Researcher: The target is an ArnR1-like winged helix-turn-helix domain-containing protein from unclassified Theionarchaea, possibly just one domain of it: MAQKRRLRILAGRVATREILETIVESERAQYKDFIGYASISSINLRLREMETCGLIEHHMSREEKREEWYTPTEAGIQFSKQLKQIDELDERISQE

The starting design is an 89-residue minibinder: SKEEIEKIRKKELIYFLNTLSKMYSILKKTYDKNKDKMSPETRQQFEDILTAIQFYIDTYKRYNEPPAEYELILKVLKKEVENALKKVQ

Backbone model:
């Protein structure tokens, strides 16, 4: 069964913005880049949820060097921009 | 050699999966015994950790290689499991 899009729910989950922004800004983020945003269980759930929603892609090298990383999709980049715009609006409202 | 590298990676994968399975068993046993007496927050914490462990087991069995940062993952996860278990003691 295809999973319905849950971006509205995801936007409110812990660590969503921090993780996604890190992936978008680095274009190649690893687990160690997320340490401190939330518990490892929460980070794992967010990454899985973002991947399922098509916001990020998970990569693992099976060659000589073992590497594991995440890259953003176009949807992930756009969603990250939307989240930032919401924060900027909140900031402007509080200043007025 | 290639054969030695494959043996090392297989050993690391087995260690990773066995360590996860041990943590899962301890946490699951504690959860099943005490879930009706747990706060909703503690219950959710246990459920989140159990789900994360199952994800790691399923994913890296499929890859047939350990995660690139498996020692760091285990270190952080063990601490998280220890913290959760303390809330039921």
């Amino acid at each position: 069964m295809a999973q319905k899009r849950r971006l509205r729910i995801l936007a409110g989950r812990v660590a969503t913005r921090e993780i996604l922004e890190t992936i978008v800004e680095s274009e190649r983020a690893q687990y160690k880049d997320f340490i401190g945003y939330a518990s490892i269980s929460s980070i794992n759930l967010r990454l899985r949820e973002m991947e399922t929603c098509g916001l990020i892609e998970h990569h693992m090298s099976r060659e000589e060097k073992r590497e594991e990383w995440y890259t953003p999709t176009e949807a992930g980049i756009q969603f990250s921009k939307q989240l930032k715009q919401i924060d900027e609006l909140d900031e402007r409202i509080s200043q007025e | 050699s290639k054969e030695e590298i494959e043996k090392i990676r297989k050993k690391e994968l087995i260690y990773f999966l066995n360590t996860l399975s041990k943590m899962y068993s301890i946490l699951k046993k504690t959860y099943d015994k005490n879930k009706d007496k747990m706060s909703p927050e503690t219950r959710q914490q246990f459920e989140d950790i159990l789900t994360a462990i199952q994800f790691y087991i399923d994913t890296y069995k499929r890859y047939n290689e350990p995660p690139a940062e498996y020692e760091l993952i285990l270190k952080v996860l063990k601490k998280e499991v220890e913290n959760a278990l303390k809330k039921v003691q």

Where do they meet?

Modeller: The binder's second and third helices lie against the target's helical residues Tyr31, Ile40, Ser41, Asn44, Leu45 and Arg48. Its first helix, the end of its second and the following loop meet the target's strands and loop from His58 to Glu68. All structures and outcomes here are computed, and no affinity is measured. Each mutant of the binder is compared with the incumbent, the best design so far.

Researcher: Take p.Ala52Ser with p.Ala68Asp. Ala52 rests on target Ser41 and Asn44, while Ala68 touches target Arg66 and Glu67 and shares a backbone hydrogen bond with target Glu68. Does the pair give the target a stronger partner?

Modeller: No, an equivalent one is predicted, so the starting design stays. Ser52 hydrogen-bonds to target Asn44, but Asp68 leaves target Arg66, and binder Glu69 and Leu72 lose target Lys32 and Tyr31, respectively. Gains and losses may cancel.

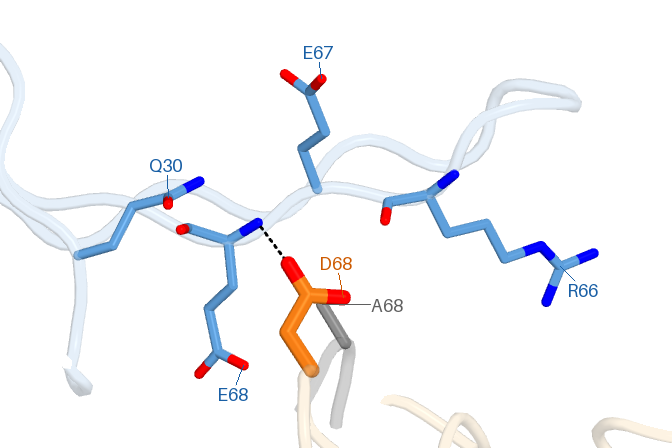
The p.Ala68Asp site, with the old side chain gray, the new one orange, and target residues including Arg66, Glu67 and Glu68 blue. Throughout, dashed lines are the polar contacts of just the one model drawn; the text goes by what most predictions agree on, which may be fewer bonds.

Researcher: Next is p.Ala68Gly with p.Glu69Asp, where Glu69 hydrogen-bonds to the backbone of target Lys32. Should I worry about binding?

Modeller: Yes, it is predicted to worsen greatly, and no reliable binding arrangement emerges. Glycine may loosen the loop and aspartate may be too short to reach, but their effects cannot be separated.

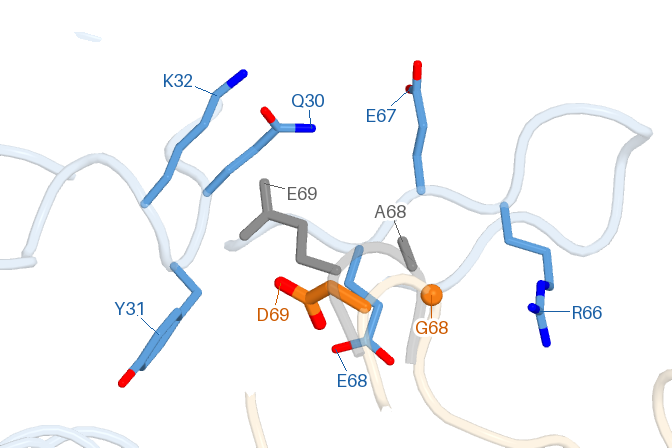
The p.Ala68Gly and p.Glu69Asp sites with target Tyr31, Lys32, Arg66 and Glu68.

Researcher: Binder Glu80 hydrogen-bonds to target Ser39 and Ser41 and to the backbone of Ile40 and Ser41. Is p.Glu80Gly tolerated without loss of affinity?

Modeller: No, predicted affinity falls sharply, and the binder cannot be placed with confidence. The carboxylate probably anchors it at the start of a target helix, where exposed backbone NH groups welcome an acceptor. Glycine offers no such side chain and may also weaken the binder's helix.

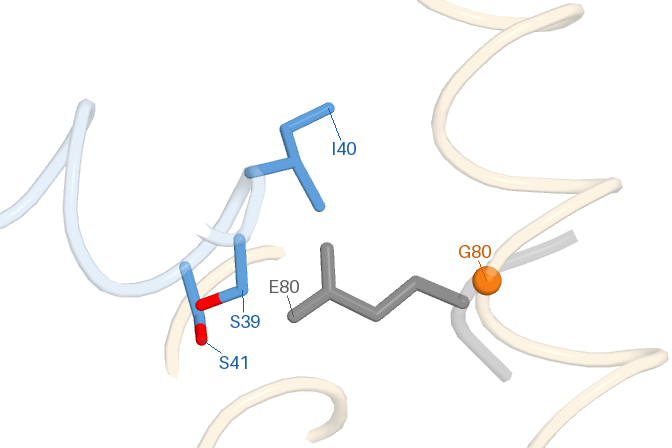
The p.Glu80Gly site with target Ser39, Ile40 and Ser41.

Researcher: Leu72, in the binder's third helix, lies against target Tyr31 and Ile35. Does the p.Leu72Ala mutant bind less well than the incumbent?

Modeller: Yes, less well in the prediction. Ala72 makes no lasting contact, and others lapse too, including binder Leu77 with target Ile40. A methyl group seems too short to cover this hydrophobic patch.

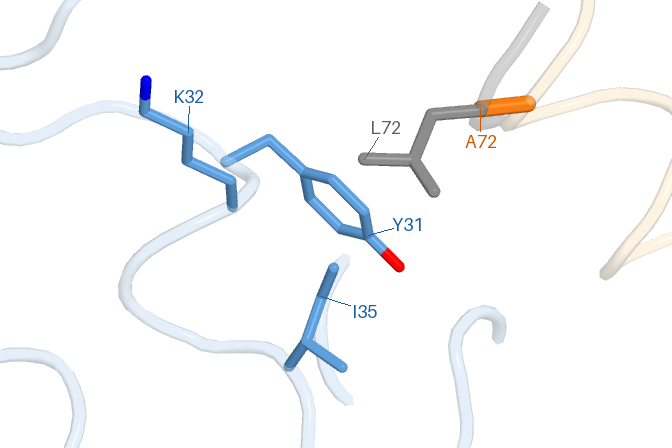
The p.Leu72Ala site with target Tyr31, Lys32 and Ile35.

Researcher: Explain what p.Ala68Leu does to binding, at that loop alanine beside target Arg66, Glu67 and Glu68.

Modeller: It is expected to impair binding. Leu68 keeps target Arg66 and the backbone bond but loses target Glu67. Binder Tyr56 gains a hydrogen bond to target Tyr31, while binder Glu69 and Leu72 lose the same contacts as in the Asp68 mutant. Since that mutant holds level, those losses are an incomplete explanation, and leucine's bulk may fit poorly.

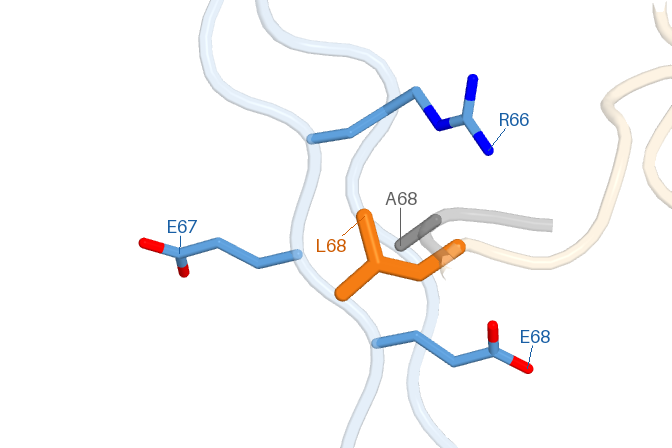
The p.Ala68Leu site with target Arg66, Glu67 and Glu68.

Researcher: Tyr56, in the binder's second helix, only grazes target Ile40 and Asn44. Would p.Tyr56Leu bind better or worse?

Modeller: Better, by prediction, and it becomes the incumbent. Leu56 settles against target Asn44. Binder Ala52 trades target Asn44 for Leu45, and binder Leu72 trades target Tyr31 for Lys32. The smaller side chain may let the helix seat more snugly.

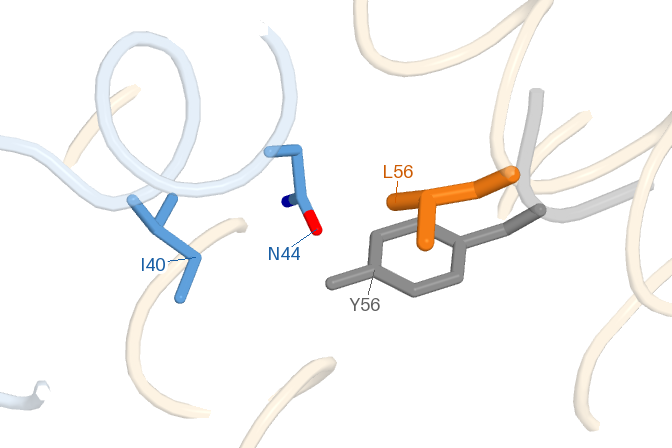
The p.Tyr56Leu site with target Ile40 and Asn44.

Researcher: Binder Asp48 leans on target Leu45. Could you check whether p.Asp48Trp makes a stronger partner?

Modeller: It makes a weaker one, as modelled. Trp48 touches the same leucine and gains nothing else, so the contacts don't explain the drop. A hydrophobic neighbour evidently does not guarantee that a large ring will help.

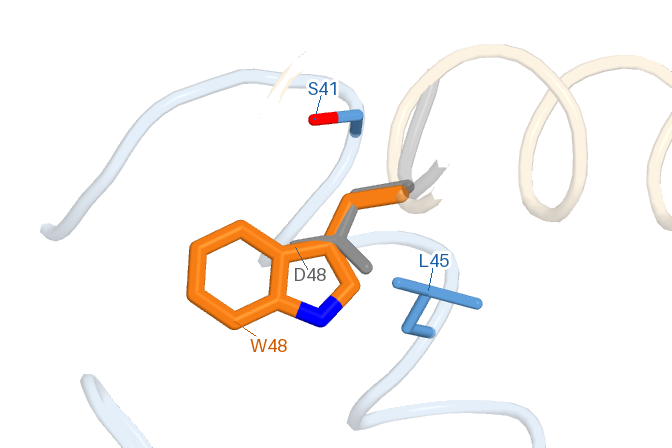
The p.Asp48Trp site with target Ser41 and Leu45.

Researcher: Binder Phe55 now sits against target Leu45 and Arg48. Should I worry about p.Phe55Tyr?

Modeller: No, it should enhance predicted binding, and it is carried forward. Tyr55 keeps the same partners with no new hydrogen bond, leaving the gain unexplained. Its hydroxyl might simply suit the polar surroundings of an arginine.

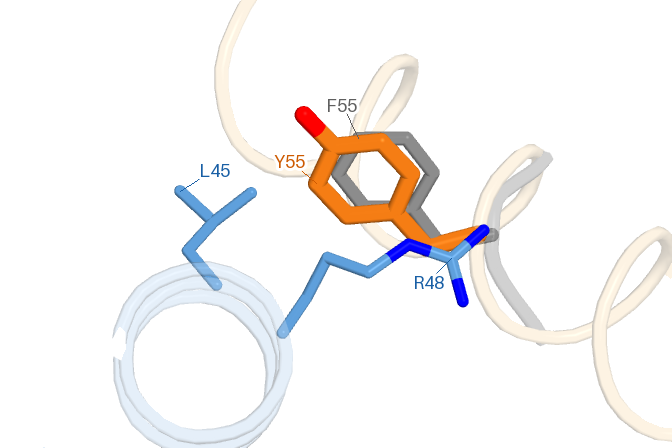
The p.Phe55Tyr site with target Leu45 and Arg48.

Researcher: Consider p.Thr19Ser with p.Val76Lys. Thr19 has no regular contact with the target, and Val76 touches target Ile40. Is the pair tolerated?

Modeller: Yes, and computed affinity even improves, so both join the incumbent. Ser19 still makes no steady contact, whereas Lys76 spans target Ile35 and Ile40. Binder Leu72 lets go of target Lys32, and binder Glu80 stops packing against target Ile40. Lysine's long hydrocarbon stem plausibly covers both isoleucines, though neither substitution is tested alone.

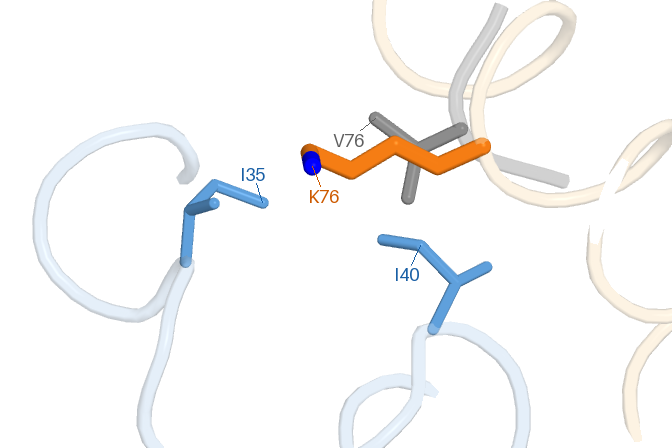
The p.Val76Lys site with target Ile35 and Ile40.

Researcher: Now p.Arg62Lys with p.Glu65Gly. Binder Arg62 is near the like-charged target Arg48. Binder Glu65 lies on target Met60 and forms a salt bridge with the target's own Arg62. Does this mutant bind less well?

Modeller: Yes, far less well by prediction. Neither new residue holds a contact, and the binder shifts. Despite some new packing by its third helix, it loses links elsewhere, including the salt bridge from binder Glu12 to target Arg66. Lysine preserves the charge, so I suspect the flexible glycine, without being able to isolate it.

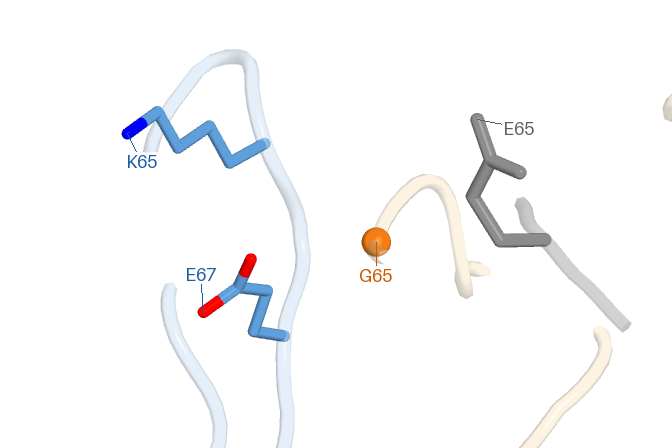
The p.Glu65Gly site, with the old binder laid onto the new pose, and target Lys65 and Glu67.

Researcher: Explain the effect of p.Ala52Gly with p.Pro66Met. Ala52 touches target Ser41 and Leu45, and Pro66 just brushes target Met60 and Arg66.

Modeller: Together they impair modelled binding. Gly52 hardly reaches the target, and binder Tyr55 slips from target Leu45 to Asn44. Met66 and binder Glu65 engage target Arg66, while binder Arg9 stops packing on it. Losing either alanine's methyl group or proline's rigidity could be responsible.

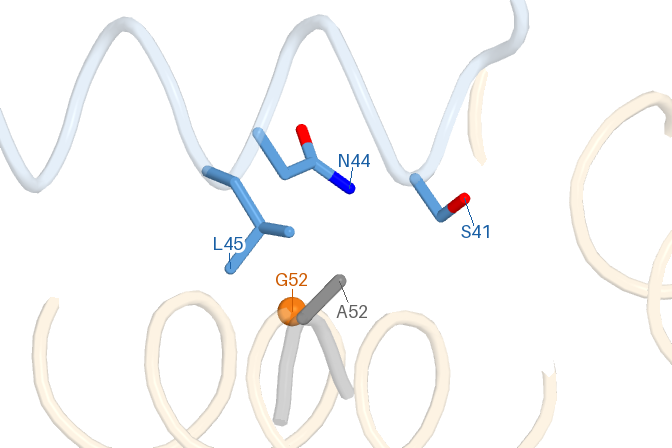
The p.Ala52Gly site with target Ser41, Asn44 and Leu45.

Researcher: Would p.Glu65Phe with p.Leu77Gln bind better or worse? Glu65 has its salt bridge and packing at target Arg62 and Met60, and Leu77 rests on target Ile40.

Modeller: Neither; the prediction is about the same, and the incumbent stands. Phe65 keeps the packing without the salt bridge. Gln77 keeps target Ile40 and hydrogen-bonds to Ser41, although binder Glu80 loses its bond to the Ile40 backbone. The salt bridge may be dispensable, or its loss may be offset.

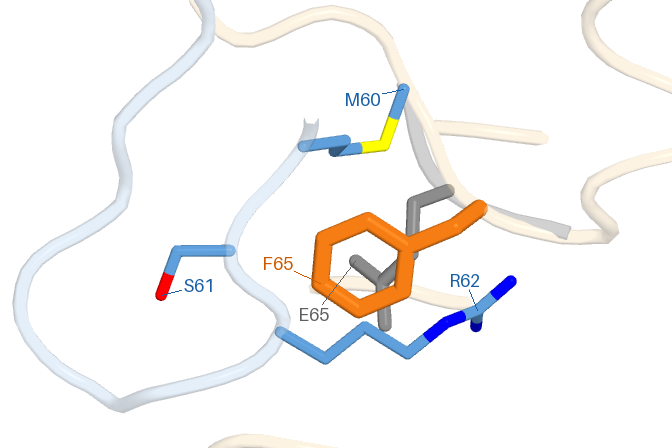
The p.Glu65Phe site with target Met60, Ser61 and Arg62.

Researcher: With binder Arg62 close to target Arg48, does p.Arg62Phe give a stronger partner?

Modeller: No, the computed binding is equivalent, so it is not adopted. Phe62 removes the like-charge pairing but finds no stable contact. Any repulsion there probably costs little.

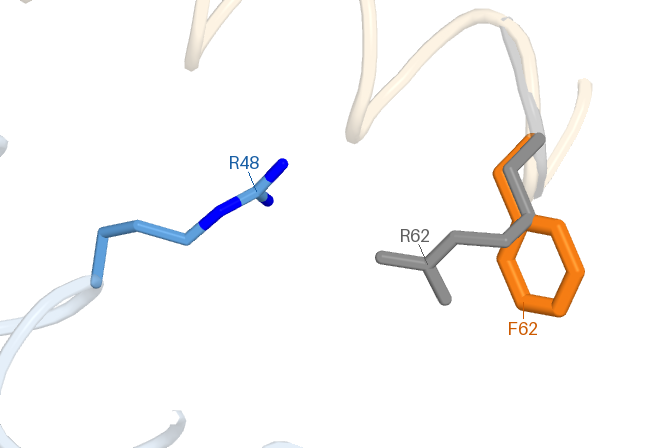
The p.Arg62Phe site with target Arg48.

Researcher: Take p.Arg9Lys with p.Ala68Phe. Arg9 hydrogen-bonds to the backbone of target Glu63 and Glu64 and lies against target Arg66. Ala68 touches that arginine and bonds to target Glu68. Should I worry?

Modeller: Yes, binding is predicted to worsen. Lys9 only skims the target loop, losing the hydrogen bonds, and binder Glu65 loses its salt bridge. Phe68 keeps alanine's contacts. Arginine's broad guanidinium group may bridge backbone carbonyls better than lysine can, but bulk at binder position 68 is also suspect, given the leucine result.

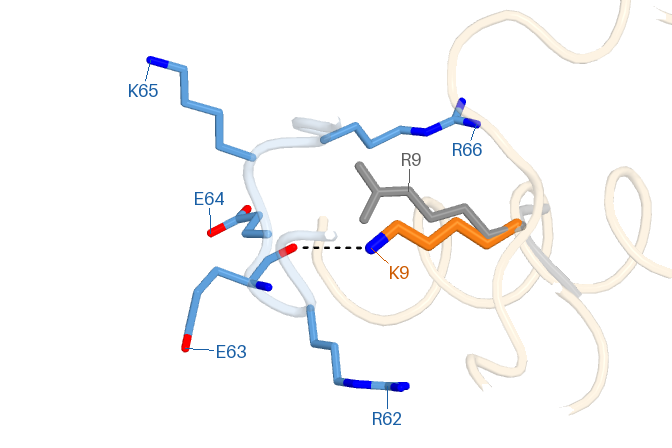
The p.Arg9Lys site with target Glu63, Glu64 and Arg66.

Researcher: Is p.Glu65Asp tolerated, shortening the acid that meets target Met60 and Arg62?

Modeller: Yes, with predicted affinity essentially unchanged, so the incumbent remains. Asp65 keeps target Met60 but loses target Arg62. As with phenylalanine, the salt bridge seems optional while the methionine contact persists.

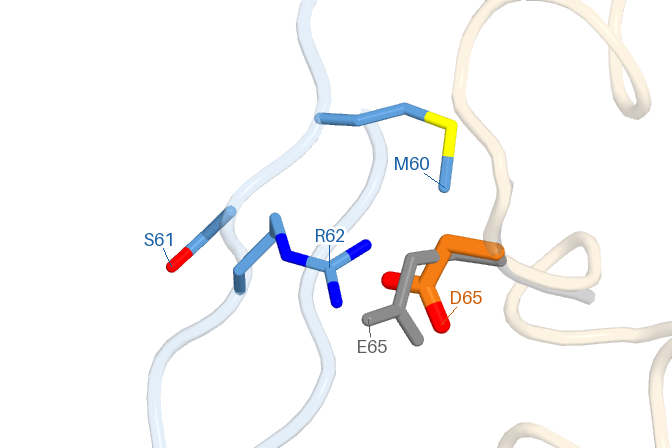
The p.Glu65Asp site with target Met60, Ser61 and Arg62.

Researcher: Binder Pro66 makes only glancing contact with target Met60 and Arg66. Does the p.Pro66Asp mutant bind less well?

Modeller: Yes, much less well in the model. Asp66 holds no contact, and the binder moves. Binder Ala52 and Tyr55 gain hydrogen bonds to target Asn44 and Tyr70, respectively, but binder Arg9 loses target Glu64 and Arg66. Proline probably sets the loop's shape, which also fits the decline of the mutant containing Met66.

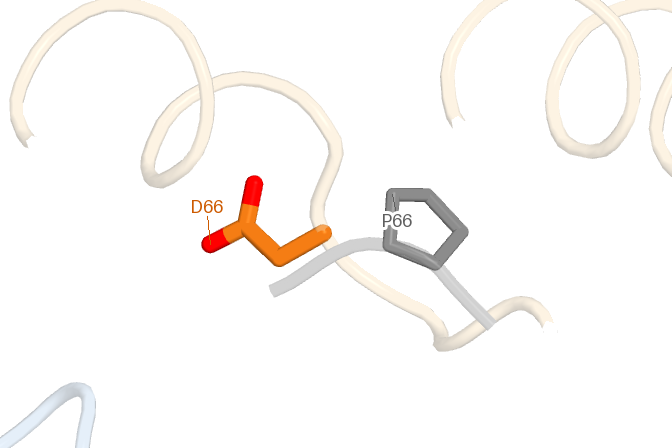
The p.Pro66Asp site, with the old binder laid onto the new pose and no target residue near enough to draw.

Researcher: Explain what p.Asp48His with p.Arg62Gln does. Asp48 touches target Leu45, and binder Arg62 is near target Arg48.

Modeller: The pair is predicted to impair binding. His48 keeps target Leu45 and hydrogen-bonds to target Ser41 and Ser42, while Gln62 has no persistent contact. The added bonds don't account for a decline. Because tryptophan at binder position 48 also fares worse and phenylalanine at 62 is neutral, losing the small acid is the likelier cause.

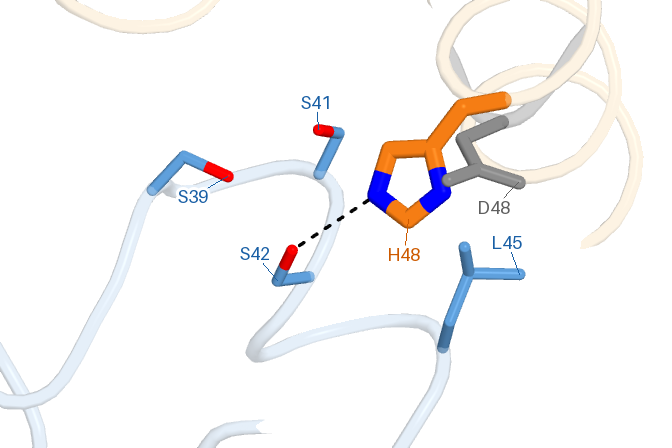
The p.Asp48His site with target Ser41, Ser42 and Leu45.

Researcher: Which design is best overall?

Modeller: The one carrying p.Thr19Ser, p.Phe55Tyr, p.Tyr56Leu and p.Val76Lys. Its modelled interface is confident, and it is predicted to bind far better than the start: SKEEIEKIRKKELIYFLNSLSKMYSILKKTYDKNKDKMSPETRQQFEDILTAIQYLIDTYKRYNEPPAEYELILKKLKKEVENALKKVQ

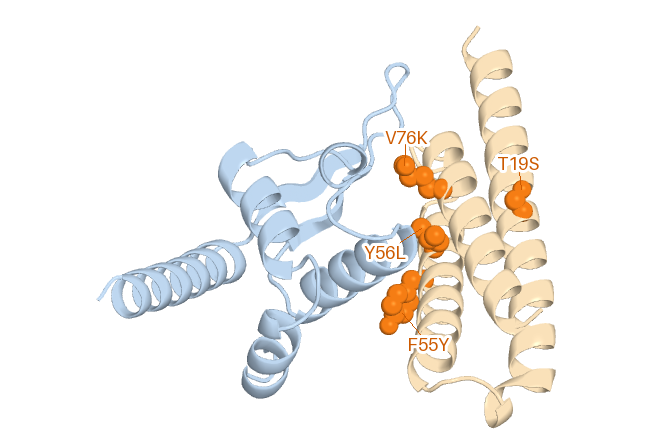
The whole final complex, with the target pale blue, the binder pale orange and side chains that differ from the start as orange spheres.

Researcher: What does this target want from a binder?

Modeller: The predictions favor glutamate at binder position 80, hydrogen-bonding to target Ile40 and Ser41, and enough hydrocarbon to cover target Ile35 and Ile40, as binder Leu72, Lys76 and Leu77 provide. On the binder's second helix, they favor tyrosine at 55 against target Leu45 and Arg48, leucine at 56 against target Asn44, and keeping aspartate at 48 and a small side chain at 52.

Along the target's strands and loop, they favor keeping binder Pro66, a compact residue at 68 and probably Arg9. Binder Glu12, Tyr60 and Tyr63 also make contacts there but are never varied. Binder positions 62 and 65 accept some change, and their charges seem to matter little.

The predictions argue against shrinking binder position 72 or 80, placing rings at 48 or bulky hydrophobic residues at 68, and replacing the proline at 66. Every mutant that introduces glycine also fares worse, although most carry a second substitution.